Biochemist: The target is a DUF6881 domain-containing protein from Streptomyces: MERAKFVEYWKVDWLHDFQNEPTRFYSEIGHDGYEVRKIQHYRDGRRLKADEFHESAEIGLSEIPVGAIEDVASQPDFAACLINREEFEQAWQSASWSTGVSGSPSKET

The starting nanobody is: EVQLVESGGGLVQPGGSLTLSCAASGSTSNLGTMAWYRQAPGKKRELVAGIKIRGKTAHMDSVKGRFTISRDNAKNSVYLQMNSLRAEDTAVYYCAARVWIIFPSYMYWGQGTLVTVSS

The predicted pose of the binder on its target:
Amino acid sequence: MERAKFVEYWKVDWLHDFQNEPTRFYSEIGHDGYEVRKIQHYRDGRRLKADEFHESAEIGLSEIPVGAIEDVASQPDFAACLINREEFEQAWQSASWSTGVSGSPSKET
Amino acid sequence: EVQLVESGGGLVQPGGSLTLSCAASGSTSNLGTMAWYRQAPGKKRELVAGIKIRGKTAHMDSVKGRFTISRDNAKNSVYLQMNSLRAEDTAVYYCAARVWIIFPSYMYWGQGTLVTVSS
Repeated sequence: MERAKFVEYWKVDWLHDFQNEPTRFYSEIGHDGYEVRKIQHYRDGRRLKADEFHESAEIGLSEIPVGAIEDVASQPDFAACLINREEFEQAWQSASWSTGVSGSPSKET
Repeated sequence: EVQLVESGGGLVQPGGSLTLSCAASGSTSNLGTMAWYRQAPGKKRELVAGIKIRGKTAHMDSVKGRFTISRDNAKNSVYLQMNSLRAEDTAVYYCAARVWIIFPSYMYWGQGTLVTVSS
């Protein structure tokens, strides 16, 4: 079964008690298995996003192929499921670019 | 759990050159993007240049053509070749590195190395 041939949208929950770490991720996984867009949700209500041209110290895209969603879901304190494009796009529209330390190696605008 | 140690800073005359080096040690198996930031007195820290593990680079506009970032993945090291230095390049230069942990990542920072461009 060839997973990397289709665009996938992931929702990943990270269960922890840290106050300043993300608790939920949304990822768009391109045909080659790399993240092309990402959203991070935080306990304080922040929702940060990144794409190829807008990364920051707080949020960056995977630098290796992400693998199978089942591998993430099997890890302690993580839950992961596939979602449809509509759910991803709703999360994307409600997220903001990072306001942390300026700049990212992928920032070209 | 990652330590970054910068070297190569110093005093240089305008038009001169310096090479900054930074080596990462510790838990480096998931090391990703490495970068140089700088902070001049009274100013915010700003990205100077970055390089992804696969070699894609980016430079801020004011340093394009003068500064070149490179890395040696076998040594977990990043370098900044700075040519045609100007007074406005005077700053503390910080090495930074992204480390991936399962799904999240963290940015680690060095202590900084001072570059002074003065006649």

Structural biologist: All the structures and binding outcomes here are computed predictions, with nothing measured experimentally.

Biochemist: What does I101F do in the binder's CDR3?

Structural biologist: Computed binding hardly changes, so I101 stays. Neither isoleucine nor phenylalanine makes steady contact with the target here. Elsewhere, binder R54 loses its hydrogen bond to target Y34 and binder F103 leaves target K38, at no apparent cost.

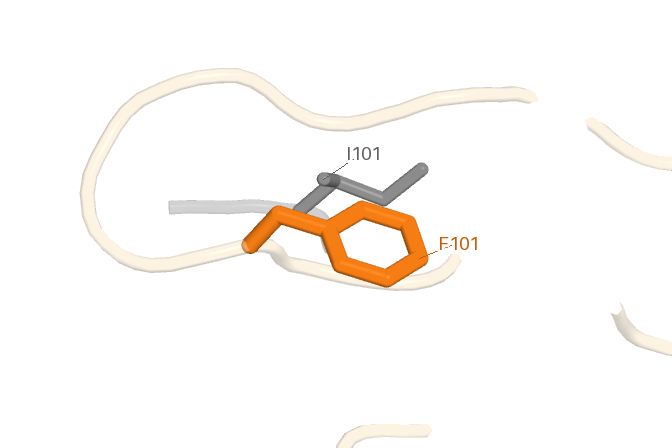
I101F, with no target residue near enough to draw; close-ups show old side chains in gray, new ones in orange and target residues in blue. These views use one predicted model apiece and draw its polar contacts as dashes; only those that persist from model to model count as bonds in the text.

Biochemist: And W100R, next door?

Structural biologist: It ranks far worse. The tryptophan lies along the target's G60 to E63 loop and hydrogen-bonds to E63. Arginine could in principle pair with that glutamate, but the variant cannot be placed reliably. Losing the broad aromatic surface is a plausible cause.

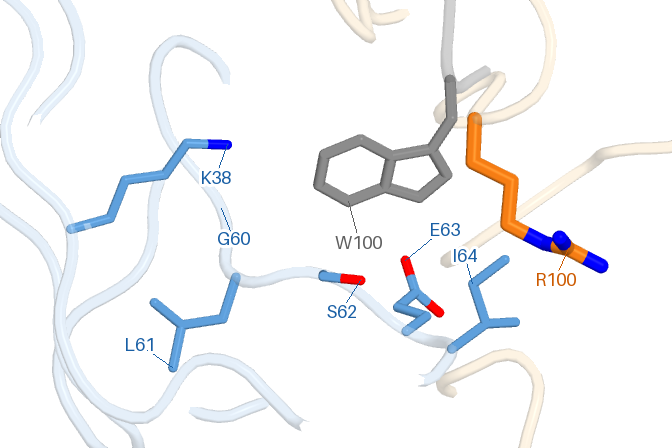
W100R laid onto the parent's pose, beside target K38 and G60 to I64.

Biochemist: What about F103V, also in CDR3?

Structural biologist: Computed binding goes up, and this becomes the parent sequence. Phenylalanine touches target W10, V12, F25 and K38. Valine keeps W10 and F25 and forms a backbone hydrogen bond to K38. Binder I102 gains a backbone bond to target S62 and contact with V66, while binder I101 reaches target W14. The smaller side chain may let the loop settle closer.

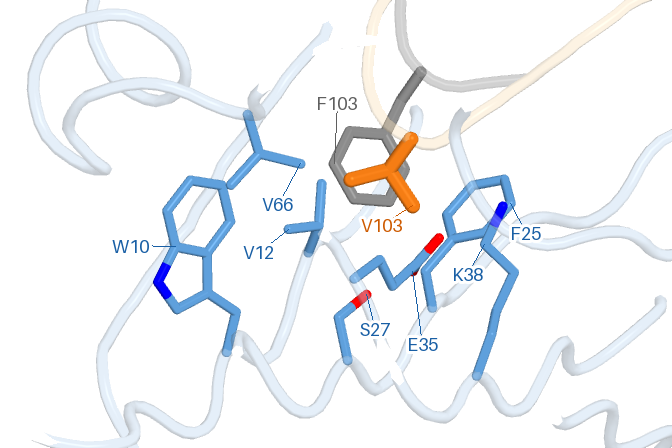
F103V among target W10, V12, F25 and K38.

Biochemist: How does W100M fare on that parent?

Structural biologist: It is predicted to bind far more weakly. Tryptophan now covers target G60 through I64, whereas the methionine variant has no dependable binding geometry. A flexible hydrophobic chain apparently cannot replace the flat ring and its hydrogen bond to target E63.

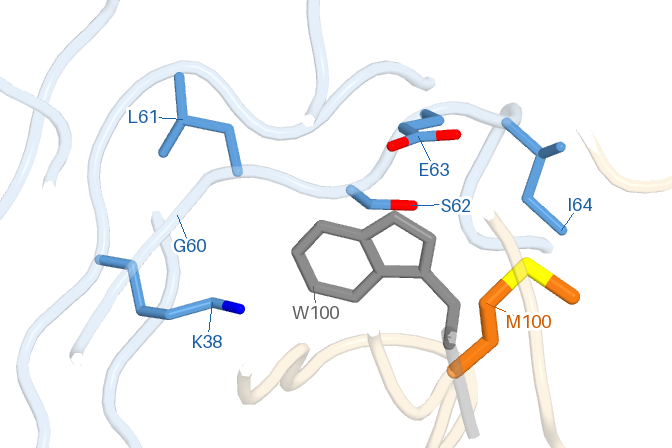
W100M beside target K38 and G60 to I64.

Biochemist: And R98Y, earlier in CDR3?

Structural biologist: Computed binding falls sharply. The arginine hydrogen-bonds to the backbone of target S56 and A57, and with tyrosine no convincing complex emerges. Arginine's reach and multiple donors probably suit those backbone oxygens better than a single hydroxyl does.

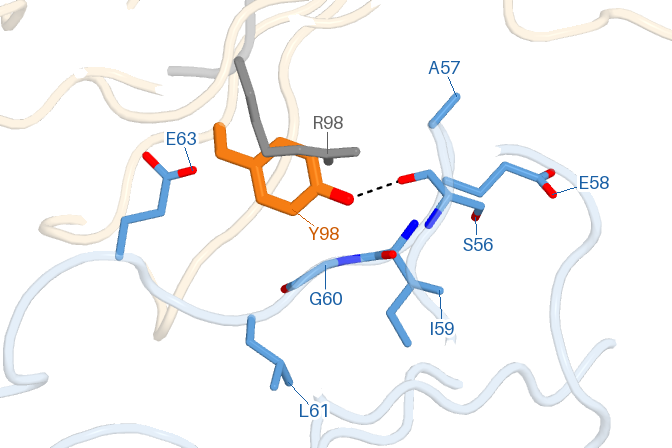
R98Y near target S56 to L61 and E63.

Biochemist: What happens with P104Y, in the same loop?

Structural biologist: It outperforms the parent in silico and is carried forward. Proline rests against target W14, F25 and F78. Tyrosine keeps W14 and F25, adds E21 and P22, and hydrogen-bonds to E21, so its ring and hydroxyl seem to suit an aromatic patch with a polar edge. Binder V103 gains target E35, although binder I101 and Y106 lose packing.

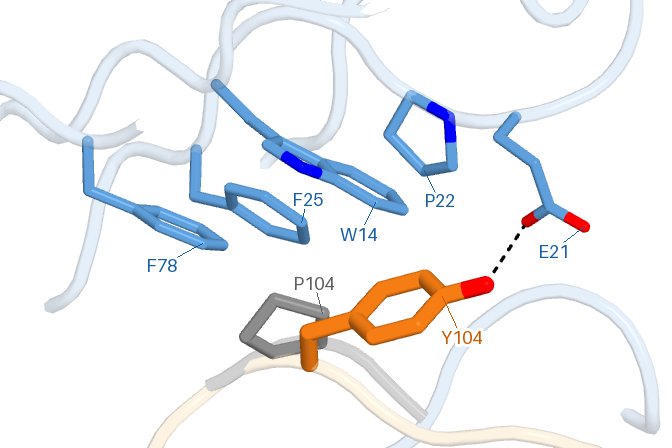
P104Y with target W14, E21, P22, F25 and F78.

Biochemist: Does the nearby mutation Y106F matter?

Structural biologist: The ranking is about level, so Y106 remains. Either ring only grazes target W14, which suggests the hydroxyl contributes little.

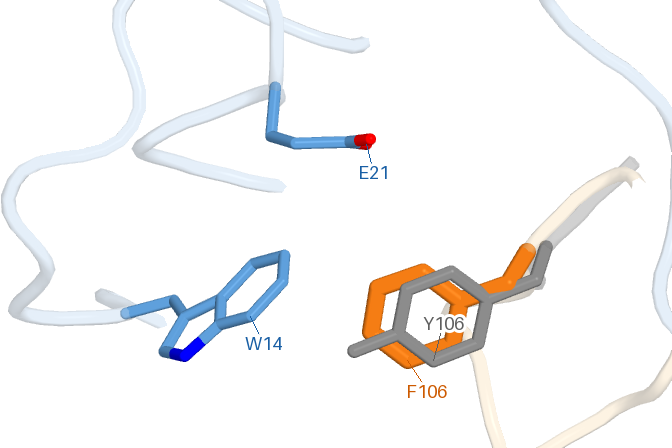
Y106F near target W14 and E21.

Biochemist: Over in CDR2, what does K52N do?

Structural biologist: Predicted binding goes down. The lysine forms a salt bridge with target E55 and leans on E63. Asparagine instead hydrogen-bonds to the backbone of target S106, and binder I53 loses its backbone bond to target E63. A short, neutral amide seems a poor exchange for the charge pair.

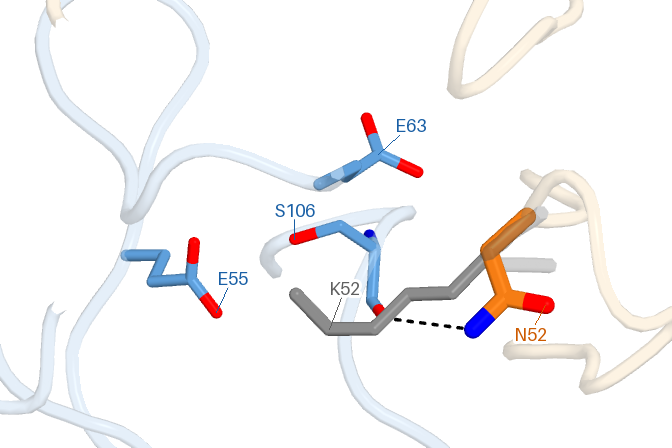
K52N with target E55, E63 and S106.

Biochemist: And the same exchange further along CDR2, K56N?

Structural biologist: That step leaves computed binding much as it is, and is not kept. This lysine only brushes target E52 and S106, and asparagine finds no lasting partner, so there appears to be little to lose.

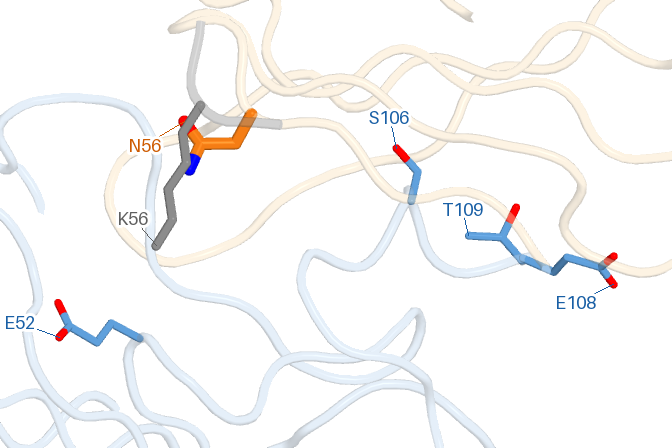
K56N near target E52, S106, E108 and T109.

Biochemist: What about G32A in CDR1?

Structural biologist: It ranks worse. Glycine scarcely meets target E63, whereas alanine presses against it and the binder shifts. Binder W100 loses its hydrogen bond to E63 and its packing on target E63 and I64. Binder K52 gains a salt bridge to E63 and I102 reaches target Q75 and F78, but these apparently fail to compensate.

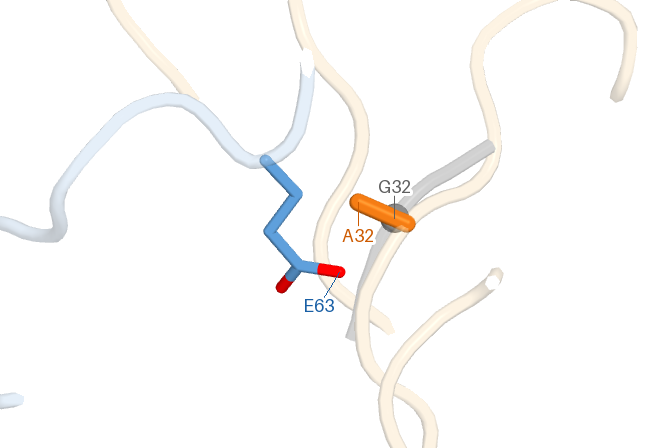
G32A beside target E63.

Biochemist: Back in CDR3, how does W100D compare?

Structural biologist: It underperforms in silico. Aspartate hydrogen-bonds to target S62 and the E63 backbone and touches I64, but leaves G60 and L61 uncovered. Binder I102 also loses its hold on target S62 and V66. Despite some gains elsewhere, a small acid seems ill suited to covering this already acidic loop.

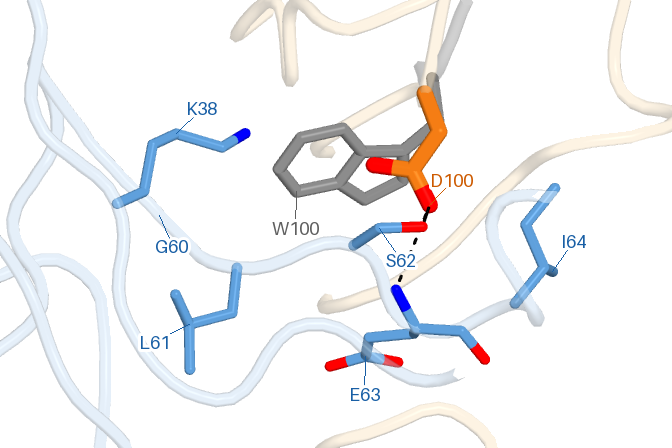
W100D with target K38 and G60 to I64.

Biochemist: And W100Y?

Structural biologist: That ranks far below the parent. Tyrosine lies against target L61, S62 and E63, hydrogen-bonding to E63 and the L61 backbone. It misses G60 and I64, however, and binder I102 loses its backbone bond to target S62. The contacts do not explain why the penalty exceeds aspartate's.

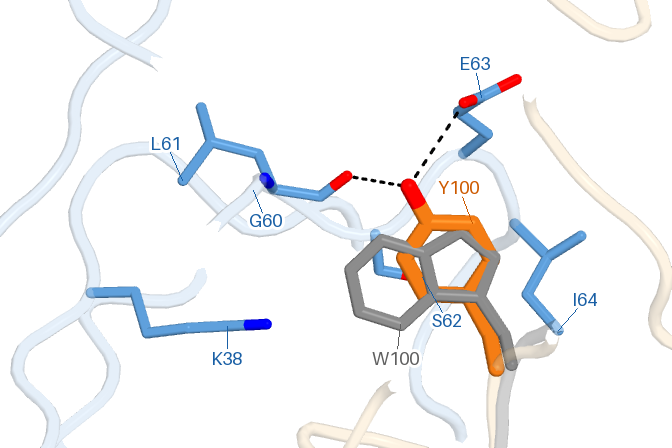
W100Y alongside target K38 and G60 to I64.

Biochemist: What comes of I102S in CDR3?

Structural biologist: It is predicted to bind more tightly and joins the parent sequence. Isoleucine sits against target V66, D71 and V72. Serine keeps the V66 contact and the backbone bond to target S62, and adds a hydrogen bond to the V66 backbone, which may account for the gain. As the pose adjusts, binder V103 trades target F25 for V66 and binder Y106 meets target W14, while binder R98 and W100 release target S56 and G60, respectively.

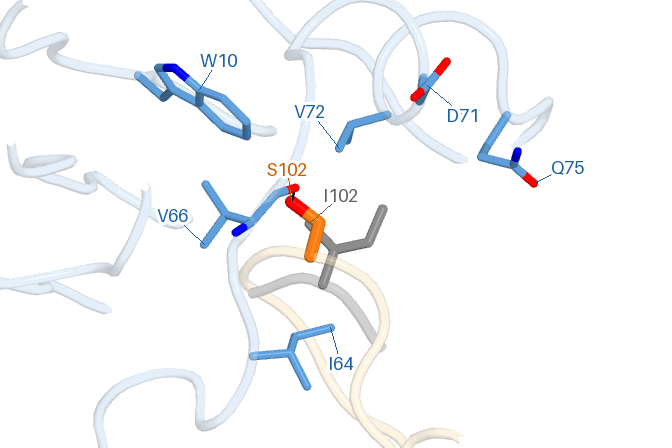
I102S among target I64, V66, D71 and V72.

Biochemist: How about K52Y in CDR2?

Structural biologist: Computed binding drops steeply. Tyrosine contacts target E63, P105 and S106 and hydrogen-bonds to S106, but the salt bridge to E55 disappears. The binder moves, and its I53 no longer rests on target E63. As with asparagine, new neutral contacts do not seem to replace the positive charge.

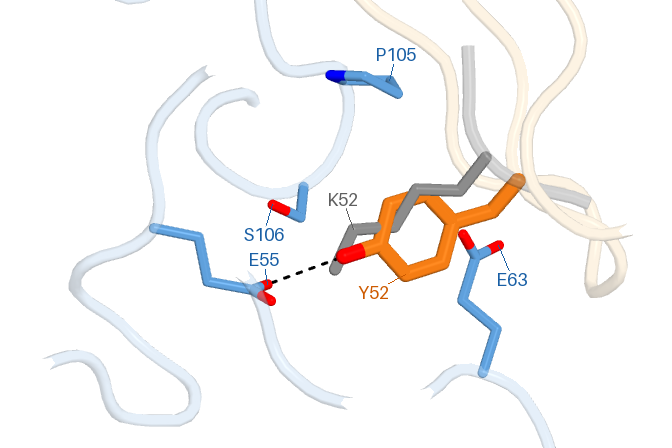
K52Y with target E55, E63, P105 and S106.

Biochemist: And H59T, also in CDR2?

Structural biologist: It makes no clear difference to the ranking, and H59 stays. Neither residue engages the target consistently.

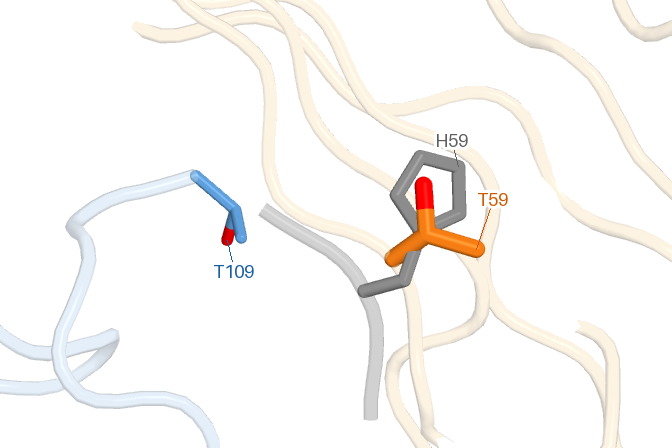
H59T near target T109.

Biochemist: What does T33S do in CDR1?

Structural biologist: It roughly ties with the parent, which keeps T33. Threonine bonds to target E63 through both backbone and side chain. With serine the pose shifts and only the backbone bond remains, suggesting that the side-chain bond is dispensable.

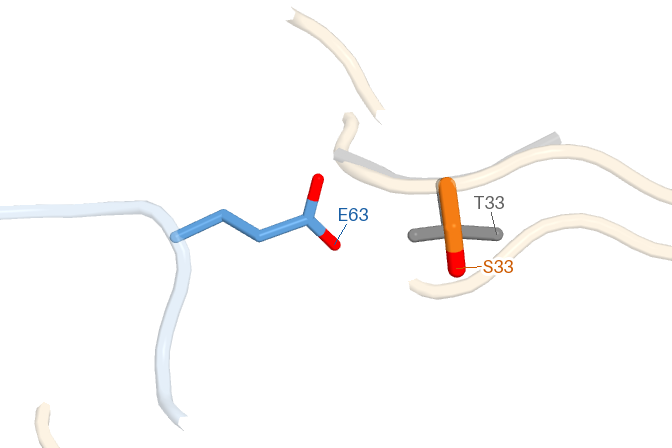
T33S beside target E63.

Biochemist: And V103Y in CDR3?

Structural biologist: Predicted binding is much weaker. Valine touches target W10, E35 and V66. Tyrosine contacts W10, V12 and F25, hydrogen-bonds to S27 and E35, and keeps the backbone bond to K38. That looks attractive locally, but the binder repositions and its K52 and I53 lose their contacts with target E63. Since phenylalanine also trails valine, a bulky ring here may compromise the wider fit.

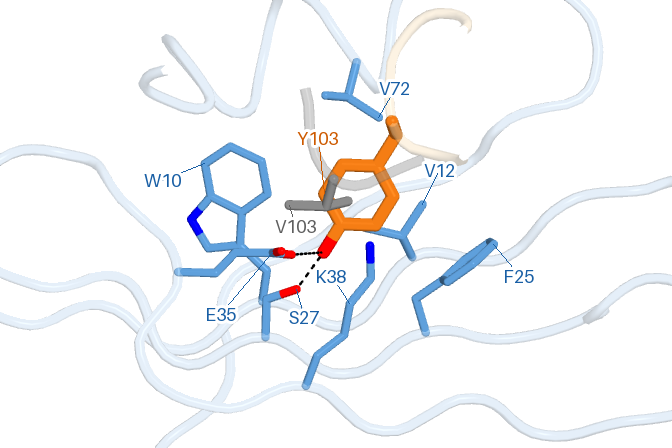
V103Y among target W10, V12, F25, S27, E35 and K38.

Biochemist: What about I53L in CDR2?

Structural biologist: Computed binding holds about steady, so the parent is unchanged. Leucine preserves the backbone hydrogen bond to target E63, though packing on E63 from binder positions 52 and 53 is lost. The backbone may matter more here than side-chain shape.

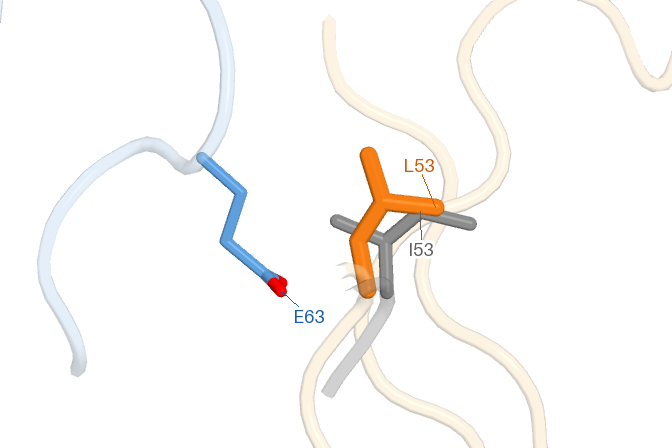
I53L next to target E63.

Biochemist: Which design is best overall?

Structural biologist: The one carrying I102S/F103V/P104Y. It ranks far above the start, and its interface is predicted with moderate confidence.

Its sequence is: EVQLVESGGGLVQPGGSLTLSCAASGSTSNLGTMAWYRQAPGKKRELVAGIKIRGKTAHMDSVKGRFTISRDNAKNSVYLQMNSLRAEDTAVYYCAARVWISVYSYMYWGQGTLVTVSS

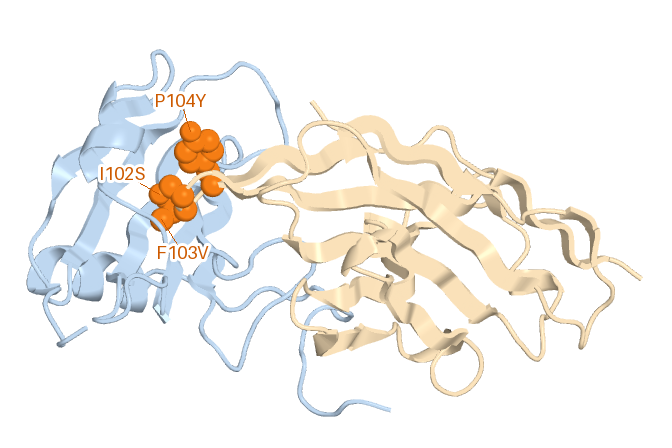
The whole final complex, with the target pale blue, the binder pale orange and the I102S/F103V/P104Y side chains as orange spheres.

Biochemist: So what does this target want from a binder?

Structural biologist: The predictions favor a CDR3 fitted closely to the target loop around E63. Binder position 100 calls for tryptophan, spanning target L61 to I64, and position 98 for arginine, bonding to the target A57 backbone. A small, polar serine at 102 suits the backbone of target V66, and a compact valine at 103 fits beside target W10. Tyrosine is favored at 104, where it ends up against target F25 and F78. Outside CDR3, binder K52 supplies a positive charge for target E55, while binder T33 and I53 make backbone bonds to target E63.

The predictions argue against replacing binder W100 or R98, removing the charge at 52, enlarging G32 or putting an aromatic ring at 103. The mutations tried at binder positions 33, 53, 56, 59, 101 and 106 make little difference. Extra local contacts do not ensure better computed binding, especially when the hold on the target's E63 loop loosens.